# Refining a minibinder against an Oceanotoga anti-sigma factor antagonist

A serine near the start of a helix marks the binding site on our target, an anti-sigma factor antagonist from Oceanotoga. Beside this small polar residue lies a patch of aliphatic side chains, bordered by lysines.

Target sequence: MKCEYEQKLDNKVLLVKISGDFDVYFHKQIKDDLNTAIEREGSRYIILDFKNLNYIDSSGLGSLISLIKNTSSLSKKLCIISPKSNILKIFALTKLDQVLTIFKDYEEALKSYELN

Starting binder sequence: SSSEEIEEEYEIVYERARRFAERKGFDVDEVLSIFDRVLELFDPKSPEELEELGEAVIVLSELIYGN

Every structure and binding change described here is computed rather than measured.

The 67-residue minibinder engages the target with its second and third helices. Each variant makes two replacements in the reference, the best design so far, and is compared with it.

## 1. R19E and I64M

This variant is predicted to bind the target worse than the starting design. Binder position 19, in helix 1, makes no lasting contact with either charge. In helix 3, Met64 keeps the contacts of Ile64 with the target's Lys95 and Val99 and adds Gln98, while the binder's Leu60 also reaches Val99. The added contacts do not explain the decline, and we keep the starting design.

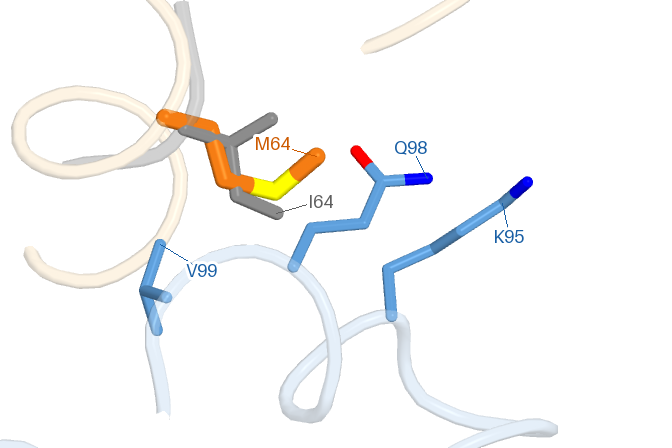
I64M beside the target's Lys95, Gln98 and Val99, with the old side chain gray, the new one orange and target residues blue. Dashes in these pictures mark polar contacts in a single prediction; a bond that most other predictions lack is treated as absent in the text.

## 2. F42M and E62D

Against the target, this variant is predicted to perform far worse than the reference. Met42, in helix 2, touches the same target residues as Phe42: Asp57, Ser58 and Leu61. However, the binder's Val38 loses Leu61, and its Glu49 loses both its hydrogen bond and its packing with Ser58. Binder position 62 has no stable contact either way. A flexible methionine may support this region less well than a rigid ring.

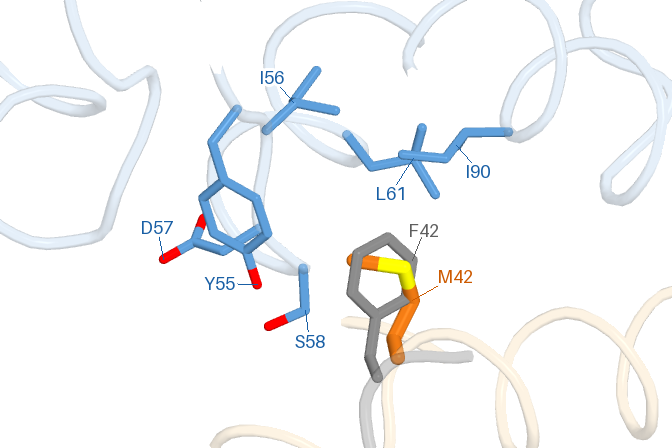
F42M with the target's Asp57, Ser58, Leu61 and Ile90.

## 3. V38I and E52M

These replacements produce tighter predicted binding. Ile38, in helix 2, keeps the valine's contacts with the target's Leu61 and Thr94 while adding a carbon. In helix 3, Met52 trades the glutamate's hydrogen bond to target Ser59 for packing against Ser58 and Ser59. The binder's Ile64 loses target Val99.

Fuller nonpolar packing is a plausible reason for the gain, though we cannot credit either replacement alone. This variant becomes the reference.

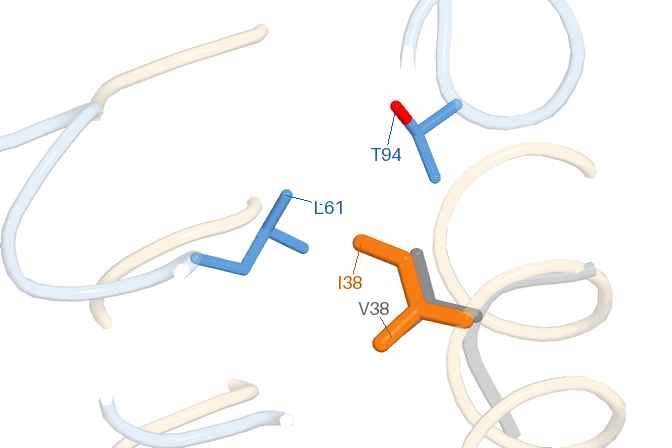
V38I next to the target's Leu61 and Thr94.

## 4. R37I and A56Y

This variant is expected to be a far weaker binder than the reference. Arg37 in helix 2 only grazes the target's Leu93, and Ala56 in helix 3 only grazes its Gly62 and Ile65. Both replacements turn these into closer contacts, yet more contact need not mean a better fit. Target helices allow close approach at a glycine, and a bulky tyrosine may crowd that space.

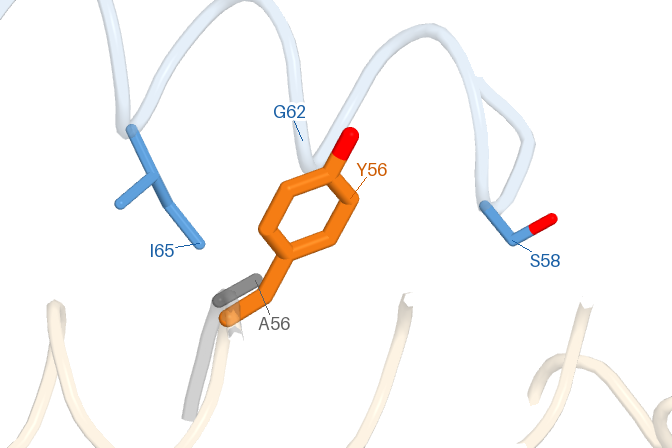
A56Y facing the target's Ser58, Gly62 and Ile65.

## 5. F42M and L53I

The variant is predicted to bind far worse. In the reference, binder residues Phe42 and Leu53 both rest against the target's Ser58. The variant has no reliable bound arrangement, so we cannot read its contacts. Losing the ring while moving the branch point of residue 53 may disturb their shared packing.

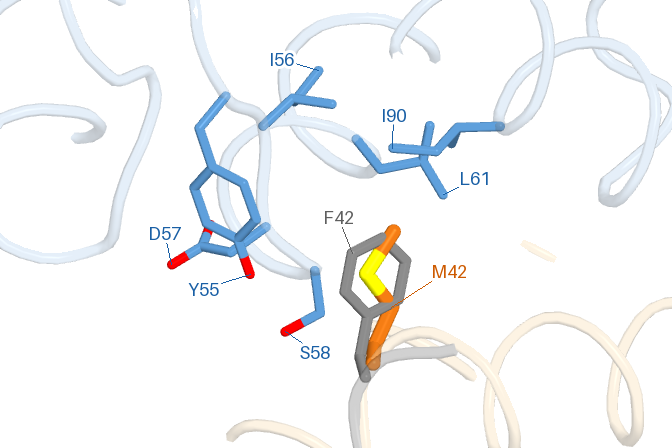
F42M among the target's Asp57, Ser58 and Leu61.

## 6. I34V and V59D

Modelled performance falls below that of the reference. The shorter Val34, in helix 2, still touches the target's Lys95. In helix 3, Val59 lies against target Ile65 and Lys69, whereas Asp59 forms a salt bridge with Lys69 but gives up Ile65. The binder's Leu63 gains target Lys69 and Val99. An exposed salt bridge competes with water and may not repay the lost hydrophobic contact.

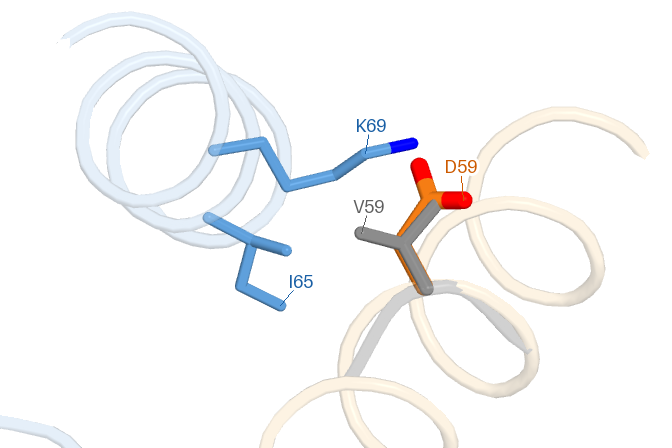
V59D near the target's Ile65 and Lys69.

## 7. V59E and E62D

This pair produces looser predicted binding. The binder's Glu59 touches target Lys69, as Leu63 now does, but it has no salt bridge and loses target Ile65. Binder residue 62 again makes no lasting contact. Both acidic replacements at position 59 abandon Ile65, which suggests a preference for a nonpolar side chain, although neither is tested alone.

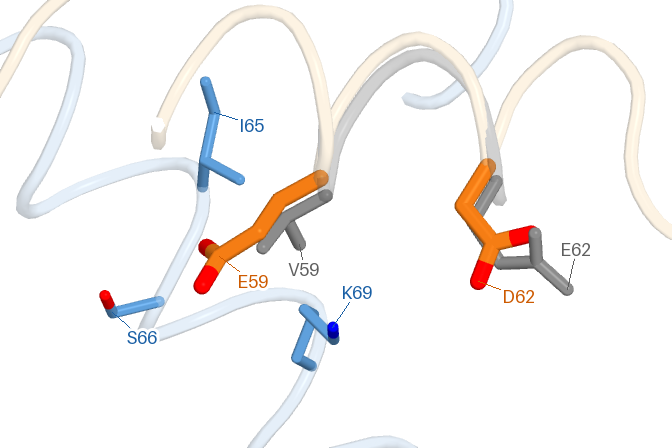
V59E and E62D with the target's Ile65, Ser66 and Lys69.

## 8. L53Y and L60R

This variant is predicted to be far weaker than the reference. Both replacements lie in helix 3, where Leu53 meets the target's Ser58 and Leu60 meets its Ile65 and Leu96. No dependable binding geometry emerges. Burying arginine's charge against aliphatic residues is probably costly, and tyrosine may be too large at position 53.

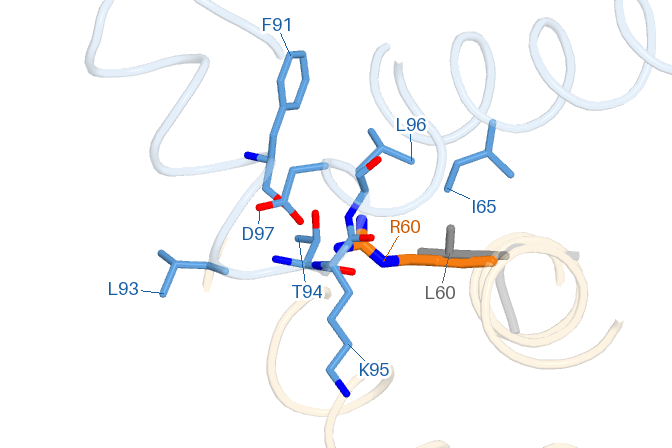
L60R near the target's Ile65 and Leu96, with the variant overlaid on the earlier design's pose.

## 9. R37F and F42W

The variant is expected to bind far worse. In the reference, the binder's Arg37 brushes target Leu93, and Phe42 covers target Asp57, Ser58 and Leu61. With the two new aromatics, the placement of the binder becomes uncertain. Tryptophan may overfill the space that phenylalanine occupies, but Phe37 could also contribute.

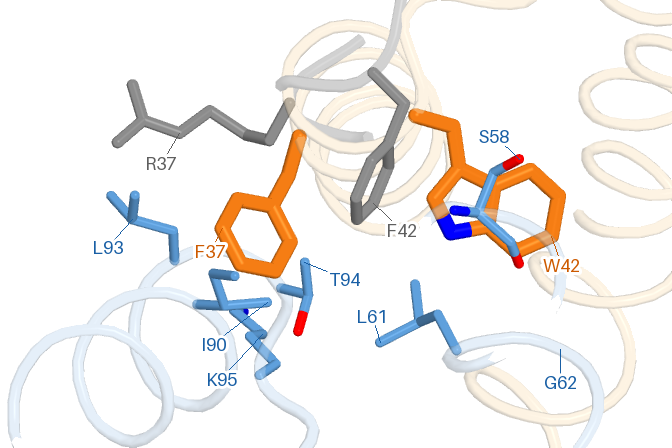
F42W and R37F near the target's Ser58, Leu61 and Leu93, with the variant superimposed on the earlier design's pose.

## 10. L60Y and Y65D

Predicted performance is far below that of the reference. These replacements remove the binder's Leu60 from target Ile65 and Leu96, along with Tyr65 and its hydrogen bond to target Lys95. Aspartate could in principle pair with that lysine, but the variant finds no trustworthy pose. As with arginine, a larger, more polar residue at position 60 may suit the hydrophobic patch poorly.

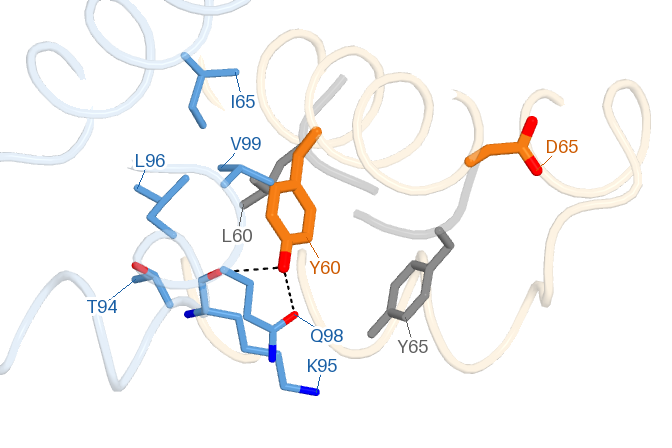
L60Y and Y65D with the target's Ile65, Lys95, Leu96 and Val99.

## 11. E30Q and E49T

These replacements produce far looser predicted binding. Binder position 30, in helix 2, only skims target Lys95 before and after. In helix 3, the short Thr49 loses the hydrogen bond to target Ser58 and makes only glancing contact with Ser58 and Ser59.

The interface also shifts. The binder's Ile38, Met52 and Leu63 lose target Leu61, Ser58 and Ile68, respectively, while its Phe42, Met52 and Ala56 gain Ile90, His27 and Ile65. Glu49 may help hold the binder in register.

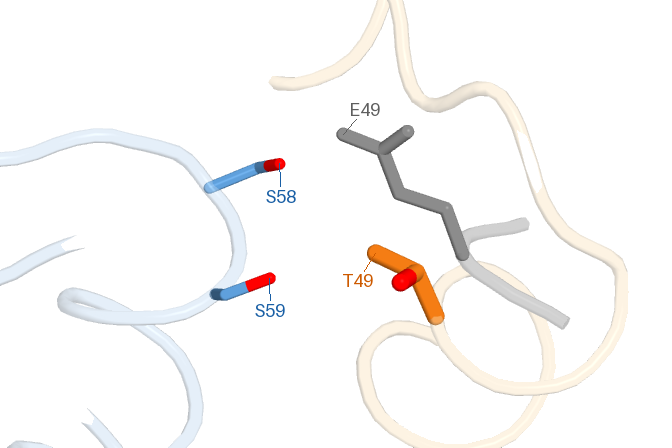
E49T beside the target's Ser58 and Ser59.

## 12. E49T and L63K

This variant is modelled as a far weaker binder than the reference. Thr49 now hydrogen-bonds to target Ser59 instead of Ser58. Lys63 keeps the leucine's contact with target Ile68 and adds Val99, bringing a charge near nonpolar surface. The binder's Met52, Leu60 and Ile64 gain target His27, Val99 and Gln98, respectively.

Once more, binder Ile38 loses Leu61 and Met52 loses Ser58. The same losses in both Thr49 variants support an anchoring role for the glutamate.

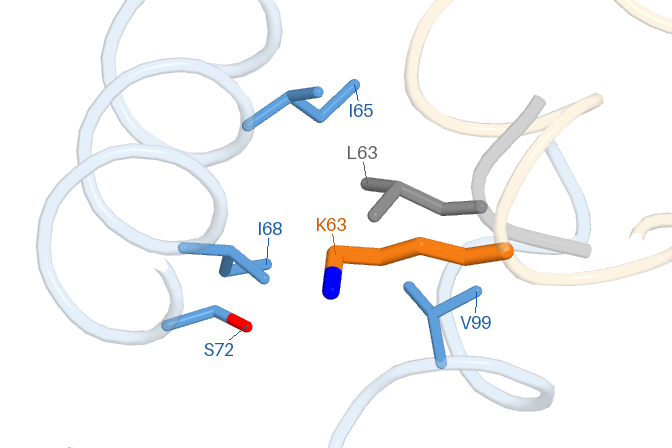
L63K with the target's Ile65, Ile68 and Val99.

## 13. R37I and L41Q

The variant is predicted to bind far worse. Ile37 again settles against target Leu93. One turn along helix 2, Leu41 contacts Leu93 in the reference, but polar Gln41 sits only loosely against target Ile90 and Leu93. The binder's Ile64 and Tyr65 both lose target Lys95. Glutamine is probably a poor partner for this nonpolar surface, though R37I, shared with variant 4, may also be responsible.

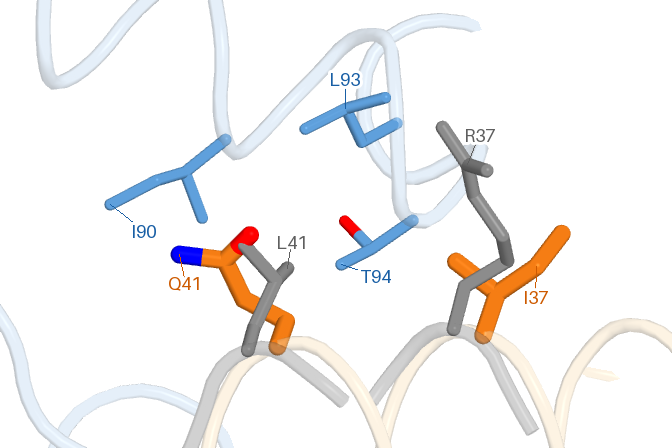
L41Q and R37I near the target's Ile90, Leu93 and Thr94.

## 14. L50I and I58Q

Against the target, this variant is predicted to perform better than the reference. Neither of these helix 3 positions makes a lasting target contact before or after, and the only new contact is between binder Leu63 and target Val99. The effect may be indirect, perhaps through the way the helix sits, but the contacts do not establish a cause. We carry both replacements forward in the new reference.

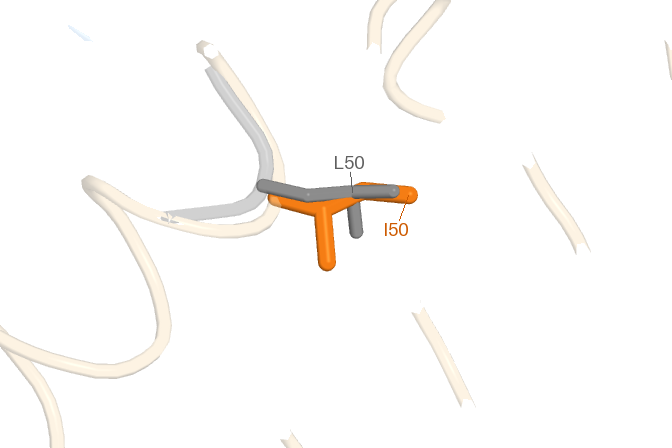
L50I, with no target residue close enough to be drawn.

## 15. F42M and L63I

This pair produces far looser predicted binding. Met42 retains the contacts of Phe42, but the binder's Glu49 and Met52 no longer pack against target Ser58. Ile63 keeps target Val99 and loses Ile68. Binder Leu41 and Ala56 gain target Leu93 and Ile65, respectively. F42M has now fared badly with three different partners, which strongly suggests that the ring matters.

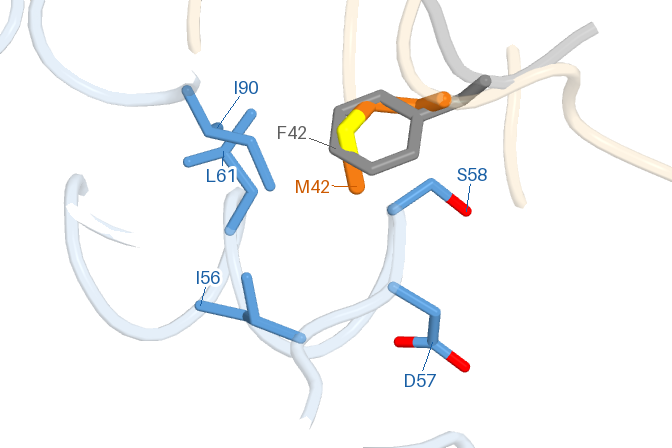
F42M beside the target's Asp57, Ser58, Leu61 and Ile90.

## 16. R16E and D43G

This variant is expected to be weaker than the reference. Neither binder position 16, in helix 1, nor 43, in a loop, holds a contact with the target. Even so, the binder's Lys45 gains a salt bridge to target Asp57, Phe42 gains target Ile90, and Leu41 moves from Ile90 to Leu93. Binder Glu49 loses its hydrogen bond to Ser58, and Arg37 loses one that the reference makes to the Leu93 backbone. Glycine may loosen the loop between the binding helices.

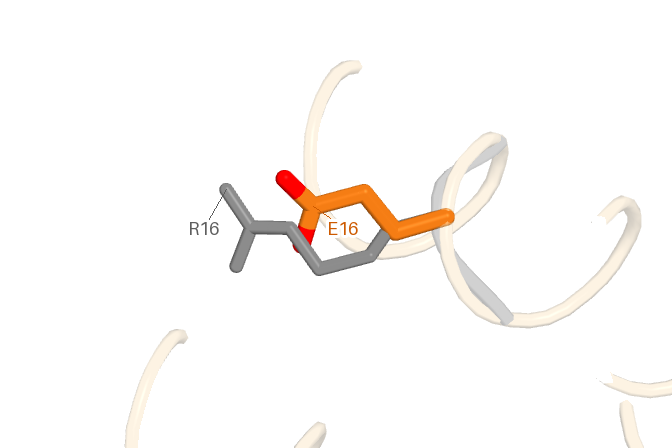
R16E, with no target residue near enough to be shown.

## What this target wants

The best design is variant 14, which carries V38I, L50I, E52M and I58Q. It is predicted to bind far better than the starting design, with a confidently modelled interface.

Final binder sequence: SSSEEIEEEYEIVYERARRFAERKGFDVDEVLSIFDRILELFDPKSPEEIEMLGEAVQVLSELIYGN

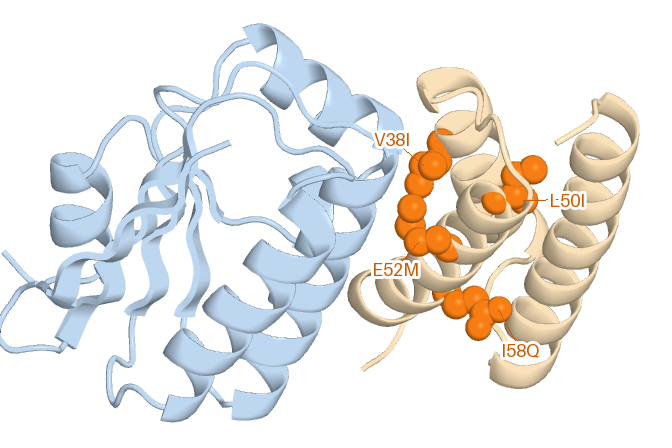
The final complex, with the target pale blue, the binder pale orange and side chains that differ from the start as orange spheres.

Around the target's Ser58, the predictions favor a binder with an aromatic ring at Phe42, a long hydrogen-bond acceptor at Glu49, and nonpolar packing from Met52 and Leu53.

Across the hydrophobic patch, they favor medium-sized aliphatic residues. Binder Ile38 meets target Leu61 and Thr94, Leu41 meets Ile90, and Val59, Leu60, Leu63 and Ile64 together cover Ile65, Ile68, Leu96 and Val99. At the rim, binder Ile34 and Ile64 pack against target Lys95, Tyr65 hydrogen-bonds to it, and Arg37 bonds to the backbone of target Leu93.

Because the replacements come in pairs, the cautions are inferences. The predictions disfavor charges at binder positions 59, 60 and 63, bulky aromatics at 53, 56 and 60, nonpolar residues at 37, glutamine at 41, methionine or tryptophan at 42, and threonine at 49. They generally favor preserving the fit around the target's Ser58 and Leu61 over adding contacts elsewhere.